The binder covered a largely helical surface of a DUF1232 domain-containing protein from an unclassified member of candidate division Zixibacteria. The patch took in the target's N-terminal helix and a neighbouring stretch of nonpolar and aromatic side chains, with polar groups scattered among them. All structures and outcomes here were predicted by computation, and none came from measurement.

Target sequence: MLSAFDNHLRTLASTSNGQFRDELRKRLNGKLTDDQVATLKEFIFLLPTTLKLFSRYWNRKTTPAEAKRLSGFIMTYVYQPRDFLPEETIGLFGYLDDAYMVVSTYLRIQEHFLGDWREKTQEELDLTARARKLITAPRLVIPEVTERIDRVLDKLVAGDEAEFGKMIADLSR

Starting minibinder, 79 residues: RNIVLEAIIGIRDLLAFFLDDLDEDEPEDEETEEFLEEVDELVREAEGMSEEEQRKVLKKVKRLAHKFVKRKLKRKLNQ

Predicted structure:
């Protein structure tokens, strides 16, 4: 259903590939392979499916309470005006922190809060397998951002919203 | 072709999907309908703008979306 958003990401991948590669090369100290580029694009392309699942978790009455709560928090992050990668970072690279935040939260929800809820759909199984394969690539490219996101999410899983609130406030300035 | 306008439309698409319960019985309220109409108006206005002006609309749409989603989250979790 999120076809306009998916099309936007695909357009960015095709029209700003050079900018995407340049930013990656800068962050990887000059060494960049075609496989790394493809992996990072594929990771970002998980966004539409992952956001679709969050919407379903948020809206479904039977979703376990913490999965629903985390899904809602991630939706507030997606819409905040600024993220870790400045808006002036034009192109696909600017979505890398959003993708990491969203996909990392999804994996924590699956690991911690959905185990016995119901049988996984094929879409969930496919996304989980794909996300686990790809999640390490952003950590090499934006480690300070991914480390902060991981700390915030670990706190959220434990029921502590304070670090998430600080992160949102800091990004809003 | 027009990357910033596509981003605005993509955010509108995401908002409509999140706020529209495709598989649930919960009815969409009038406040949500009014909000999505406001966003649709901003999208229509942006179609004739320069890229720089569209970037301002993008920021505005994200700010409005953030406030609205945050309010909906607070209300739903306090039920």
């Amino acid at each position: 259903m999120l076809s306009a958003f998916d099309n936007h990401l695909r357009t960015l991948a095709s029209t700003s590939n050079g900018q995407f590669r340049d930013e990656l090369r800068k962050r990887l100290n000059g060494k960049l392979t075609d496989d790394q580029v493809a992996t990072l694009k594929e990771f970002i392309f998980l966004l539409p499916t992952t956001l679709k699942l969050f919407s379903r978790y948020w809206n479904r009455k039977t979703t376990p309470a913490e999965a629903k709560r985390l899904s809602g928090f991630i939706m507030t992050y997606v819409y905040q005006p600024r993220d870790f990668l400045p808006e002036e970072t034009i192109g696909l690279f600017g979505y890398l922190d959003d993708a990491y935040m969203v996909v990392s939260t999804y994996l924590r929800i699956q690991e911690h809060f959905l185990g016995d809820w119901r049988e996984k759909t094929q879409e969930e199984l496919d996304l989980t397998a794909r996300a686990r394969k790809l999640i390490t690539a952003p950590r090499l490219v934006i480690p300070e951002v991914t480390e902060r996101i991981d700390r915030v999410l670990d706190k959220l899983v434990a029921g502590d919203e304070a670090e998430f609130g600080k992160m949102i406030a800091d990004l809003s300035r | 072709r027009n990357i910033v306008l596509e981003a605005i439309i993509g955010i509108r698409d995401l908002l409509a999907f999140f706020l529209d319960d495709l598989d649930e019985d919960e009815p969409e309220d009038e406040e949500t309908e009014e909000f999505l109409e406001e966003v649709d108006e901003l999208v229509r206005e942006a179609e004739g703008m320069s890229e720089e002006e569209q970037r301002k609309v993008l920021k505005k749409v994200k700010r409005l979306a953030h406030k609205f989603v945050k309010r909906k989250l607070k209300r739903k979790l306090n039920q």

At the start, the binder's helices 1 and 3 met around target Y79, which touched binder I11, L14, L15, K62, A65, H66 and V69. Helix 1 also lay along the target's N-terminal residues, while the end of helix 3 reached target W58. Each variant was made from the best design so far, called the parent, and compared with it.

Changing A to L at position 65 gave a variant predicted to bind far worse. The alanine, in helix 3, had rested against target Y79, and with leucine the binder could not be placed reliably on the target. The space beside the tyrosine probably had room for a methyl group but not for a larger, branched side chain.

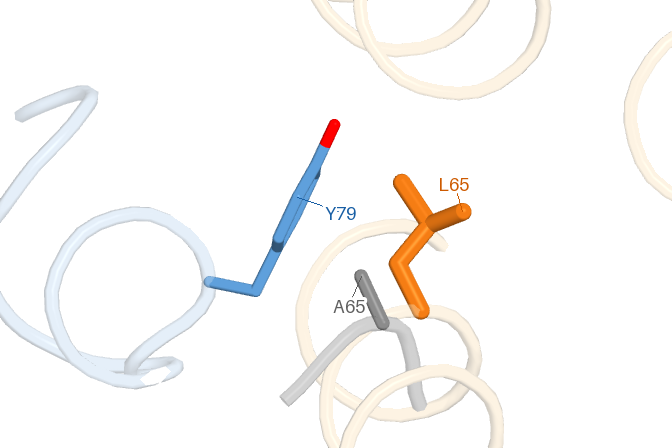
A to L at binder position 65 beside target Y79, with the old side chain in gray, the new one in orange and target residues in blue. Only one of the repeated predictions is pictured each time, with dashes for its possible hydrogen bonds; some don't hold up in repeat predictions, and the text doesn't count them.

With A to P at position 7, the binder was predicted to bind worse. Proline touched target H8 as alanine had, but elsewhere in helix 1, I3 left target L12, and D13 lost both its contact with target L2 and its hydrogen bond to the backbone of target S3. Proline lacks the amide hydrogen that a helix relies on, so it may have distorted this stretch.

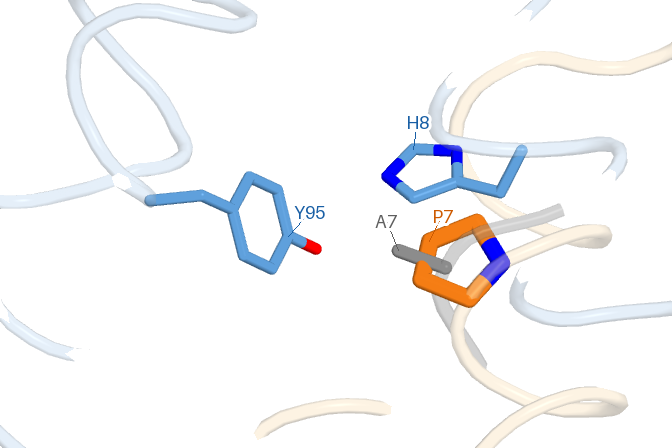
A to P at binder position 7, with target H8 and Y95.

The variant with E to K at position 6 was predicted to bind worse. Both side chains hydrogen-bonded from helix 1 to target T11, but only glutamate also lay against target H8. The backbone hydrogen bond from binder L14 to target Y79 disappeared too. An acidic group may have suited the neighbourhood of the histidine better than a positive charge did.

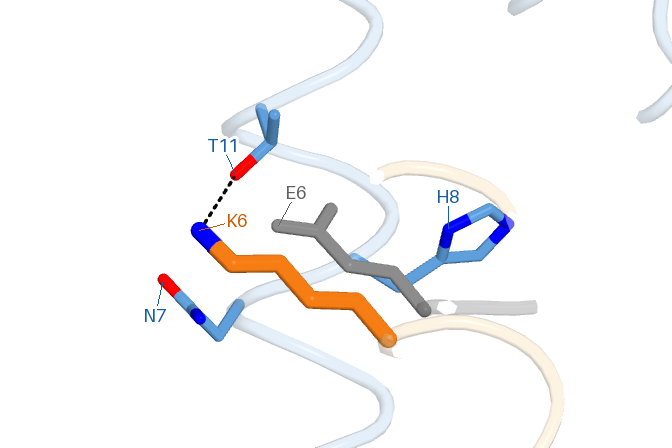
E to K at binder position 6, with target N7, H8 and T11.

Exchanging K for R at position 59 left predicted binding about the same. Neither side chain made a lasting contact with the target from this spot on helix 3, and the positive charge was preserved. The starting design remained the parent.

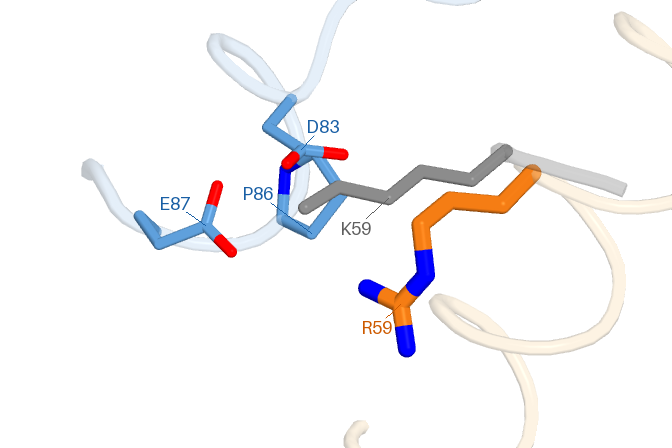
K to R at binder position 59, with target D83, P86 and E87.

After a change of V to M at position 69, the design was predicted to bind better. Valine in helix 3 had touched target M75, T76 and Y79, and methionine kept the latter two. In helix 1, binder L14 gained target V78 and binder F18 gained target L51 and Y79, although some contacts with target H8 and L2 were lost. The flexible, unbranched methionine may have let both helices settle more closely around the tyrosine. This variant became the parent.

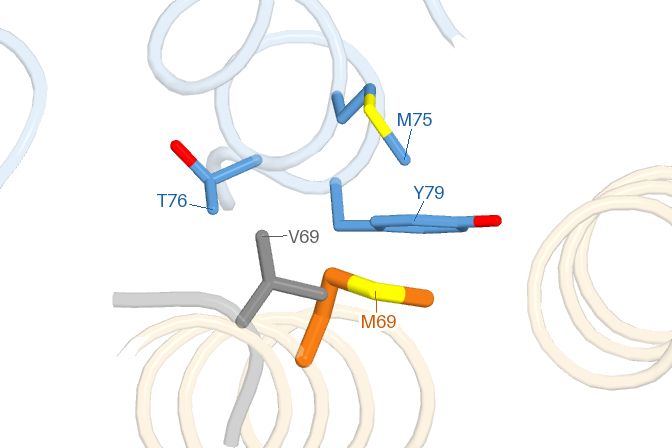
V to M at binder position 69, with target M75, T76 and Y79.

A variant carrying L to Y at position 22 was predicted to bind worse than this new parent. Leucine, late in helix 1, had lain against target W58 and M75. Tyrosine kept W58 and made a backbone hydrogen bond to target N59, but both it and binder L73 lost touch with target M75. The new polar contact apparently did not make up for poorer nonpolar packing around that methionine.

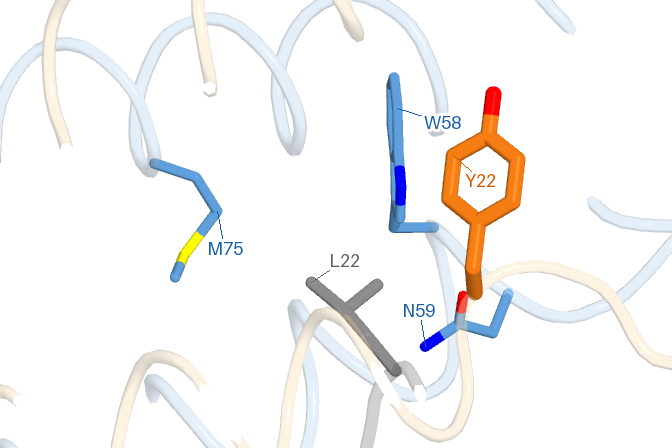
L to Y at binder position 22, with target W58, N59 and M75.

Changing F to D at position 17 made predicted binding worse. The phenylalanine in helix 1 had covered target M1, L2 and K52, whereas aspartate only grazed target S55 and N59. The binder shifted on the target, and its L14 lost the contact with target V78 and the backbone hydrogen bond to target Y79. A short, charged group was probably a poor substitute for a ring lying across the carbon-rich parts of those side chains.

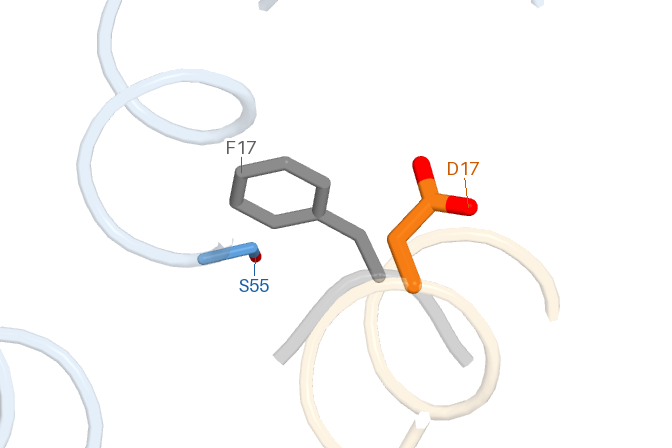
F to D at binder position 17 with target S55, the old binder laid onto the new pose.

With D to I at position 13, the variant was predicted to bind better. The aspartate in helix 1 had hydrogen-bonded to the target's backbone in the starting design, but in the parent it merely brushed target A4 and F5. Isoleucine packed against both of these and target H8, while binder F17 picked up target S55. A nonpolar side chain likely suited this patch better than a charge that had lost its partners. The change was carried forward along with M69.

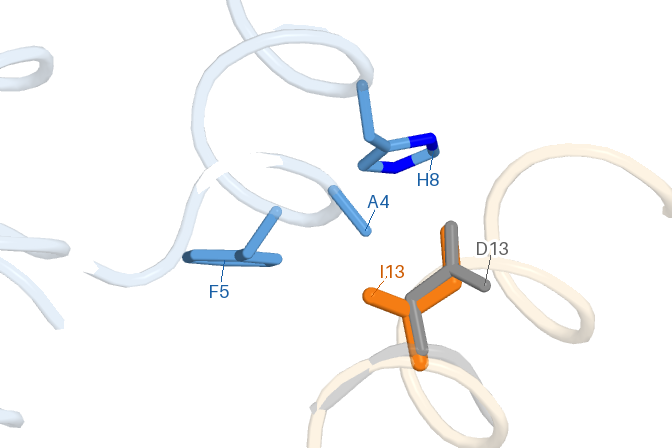
D to I at binder position 13, with target A4, F5 and H8.

The change of L to F at position 73 produced a design predicted to bind far worse. Leucine in helix 3 had fitted among target W58, G72 and M75. Phenylalanine traded M75 for target T76, and binder D21 lost its hydrogen bond to target N59. The hollow over the glycine may have been the wrong shape for a broad, rigid ring.

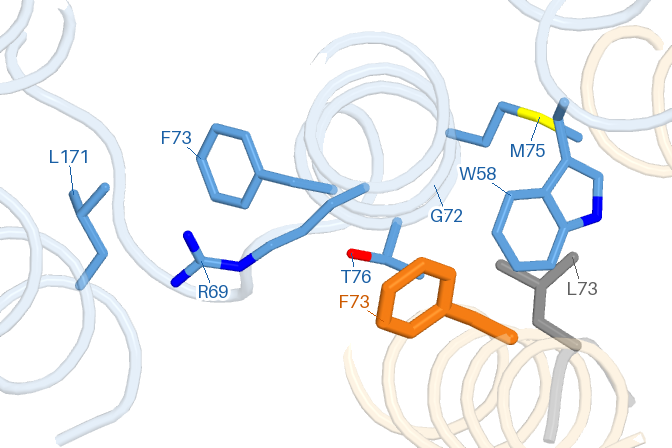
L to F at binder position 73, with target residues including W58, G72, M75 and T76.

A to L at position 65, now made in the parent carrying I13 and M69, led to far worse predicted binding. Alanine had still been sitting against target Y79, and leucine again left the binder without a dependable placement. The changes kept elsewhere had seemingly opened no extra room here.

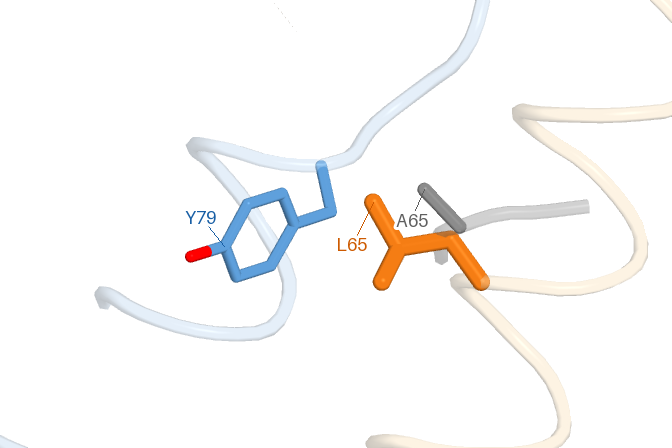
A to L at binder position 65, beside target Y79.

When K was changed to V at position 76, the binder was predicted to bind far worse. Both residues touched target W58 from near the end of helix 3, and the only contact lost was between binder L22 and that same tryptophan. The contacts did not explain so large a drop. Valine's weaker preference for helices, or the loss of a positive charge, may have contributed.

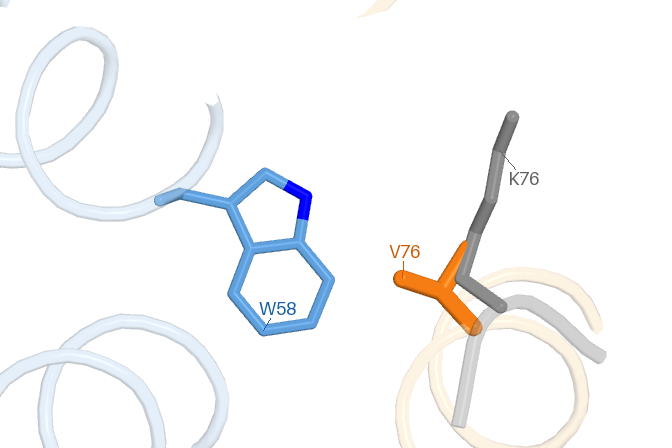
K to V at binder position 76 with target W58, the old binder laid onto the new pose.

The variant with L to V at position 58 was predicted to bind far worse. This helix 3 leucine had made only glancing contact with target I90, yet with valine no reliable arrangement of the complex emerged. So slight a contact hardly accounted for the result. The leucine may instead have supported the binder's own fold in a way that the shorter, beta-branched valine could not.

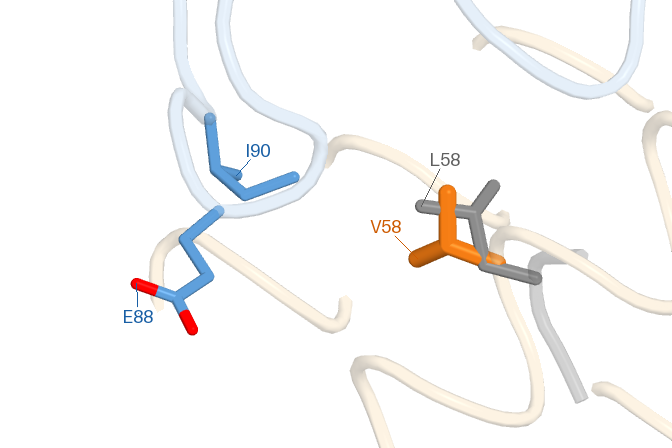
L to V at binder position 58, with target E88 and I90.

Changing L to E at position 73 made predicted binding far worse. Leucine had covered target W58, G72 and M75, while the glutamate variant found no convincing position on the target. Burying a carboxylate against this nonpolar patch would probably strip it of water without offering it a charged partner.

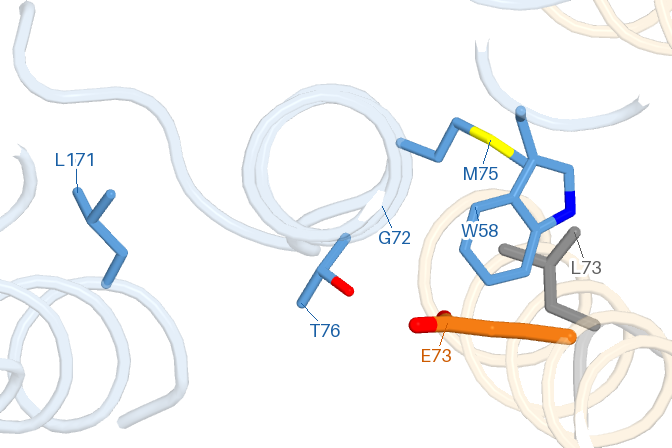
L to E at binder position 73, with target residues including W58, G72 and M75.

With I to L at position 3, the design was predicted to bind better. Isoleucine at the start of helix 1 had touched target loop residues I90 and G91. Leucine kept both and also reached target S16 and Q19, and binder E6 gained a backbone hydrogen bond to target H8. Moving the branch one carbon outward seemed to let the side chain bridge loop and helix. Binder L22 and K76 both lost contact with target W58, which suggested that those contacts were dispensable. L3 joined I13 and M69 in the parent.

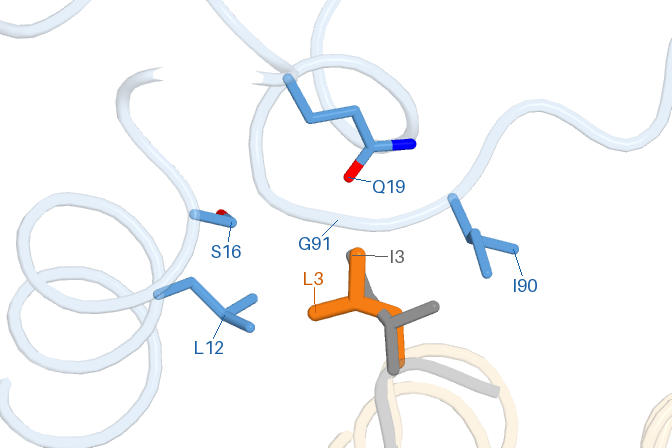
I to L at binder position 3, with target L12, S16, Q19, I90 and G91.

A variant with L to M at position 77 was predicted to bind about as well as the parent. Methionine lay against target W58 at the end of helix 3, just as leucine had. Binder L22 and K76 regained their contacts with that tryptophan to no evident benefit, and the change was not kept.

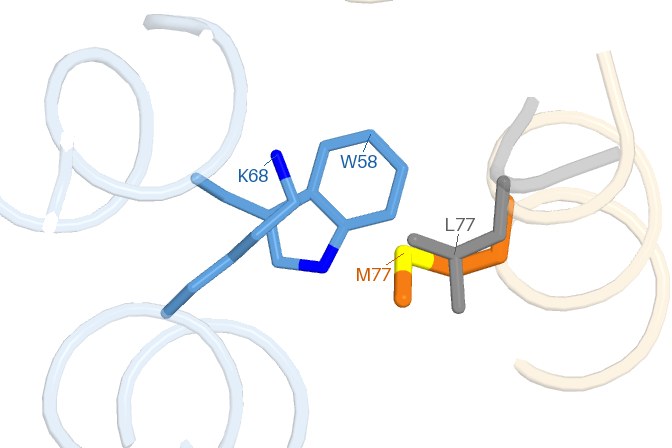
L to M at binder position 77, with target W58 and K68.

Made in the parent that now included L3, L to F at position 73 gave a binder predicted to bind far worse. This time the ring kept target W58, G72 and M75 and added T76, while binder E6 lost its backbone hydrogen bond to target H8. Loss of the M75 contact therefore could not explain both phenylalanine results. A poor match in shape was more plausible, even though the ring touched more of the target.

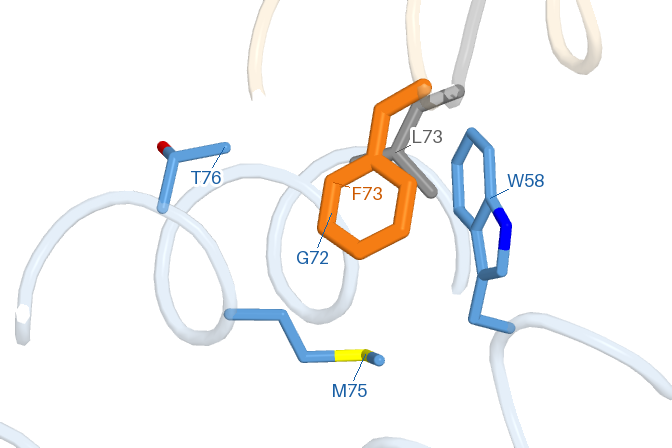
L to F at binder position 73, with target W58, G72, M75 and T76.

Changing F to L at position 18 made no clear difference to predicted binding. Leucine in helix 1 retained target L51, M75 and Y79 but gave up S55. Binder D21 lost its hydrogen bonds to target S55 and N59, and binder E6 its bond to target H8, while binder L14 and F17 gained packing. These shifts may have cancelled out, and an aromatic ring did not appear essential here. The parent kept F18.

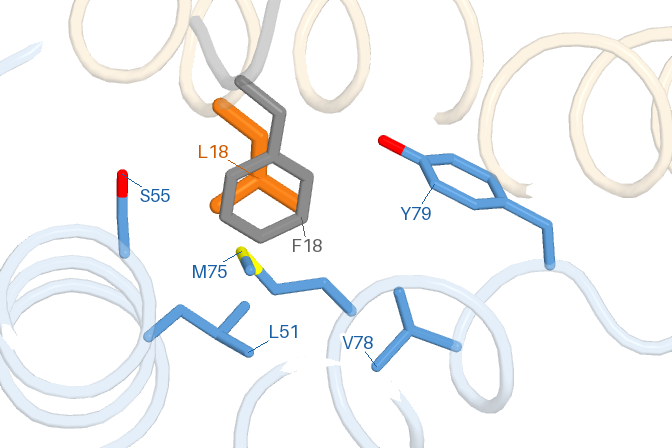
F to L at binder position 18, with target L51, S55, M75, V78 and Y79.

The best design overall combined I to L at position 3, D to I at position 13 and V to M at position 69. It was predicted to bind far better than the starting design, and its interface was modelled with confidence.

Final sequence: RNLVLEAIIGIRILLAFFLDDLDEDEPEDEETEEFLEEVDELVREAEGMSEEEQRKVLKKVKRLAHKFMKRKLKRKLNQ

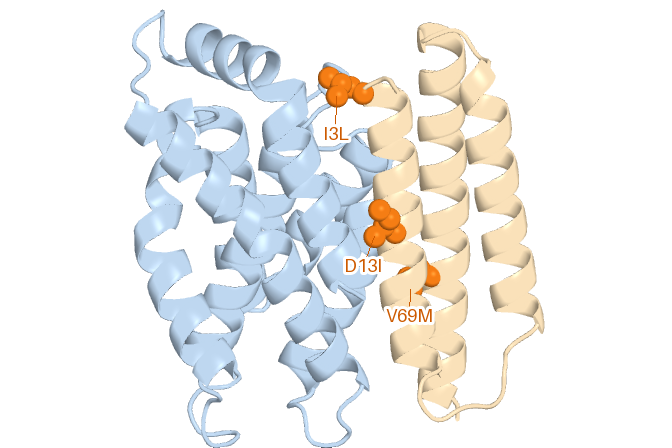
The whole final complex, with the target in pale blue, the binder in pale orange and the side chains that differ from the start as orange spheres.

Taken together, the predictions favored a mostly nonpolar face built around target Y79, which was enclosed by binder I11, L14, L15, F18, K62, A65, H66 and M69 and hydrogen-bonded to the backbones of L14 and L15. In that cluster they preferred a small alanine at binder position 65 and a flexible methionine at 69, with either phenylalanine or leucine at 18. Along helix 1 they favored leucine at 3, isoleucine at 13, phenylalanine at 17 and leucine at 22, with glutamate over lysine at 6. Near target W58 they called for leucine at binder position 73 and accepted leucine or methionine at 77.

The changes to avoid in the binder, by these predictions, were added bulk at 65, aromatic rings at 22 or 73, acidic groups at 17 or 73, proline at 7, and valine in place of L58 or K76. How well a side chain suited its patch appeared to matter more than how much of the target it touched.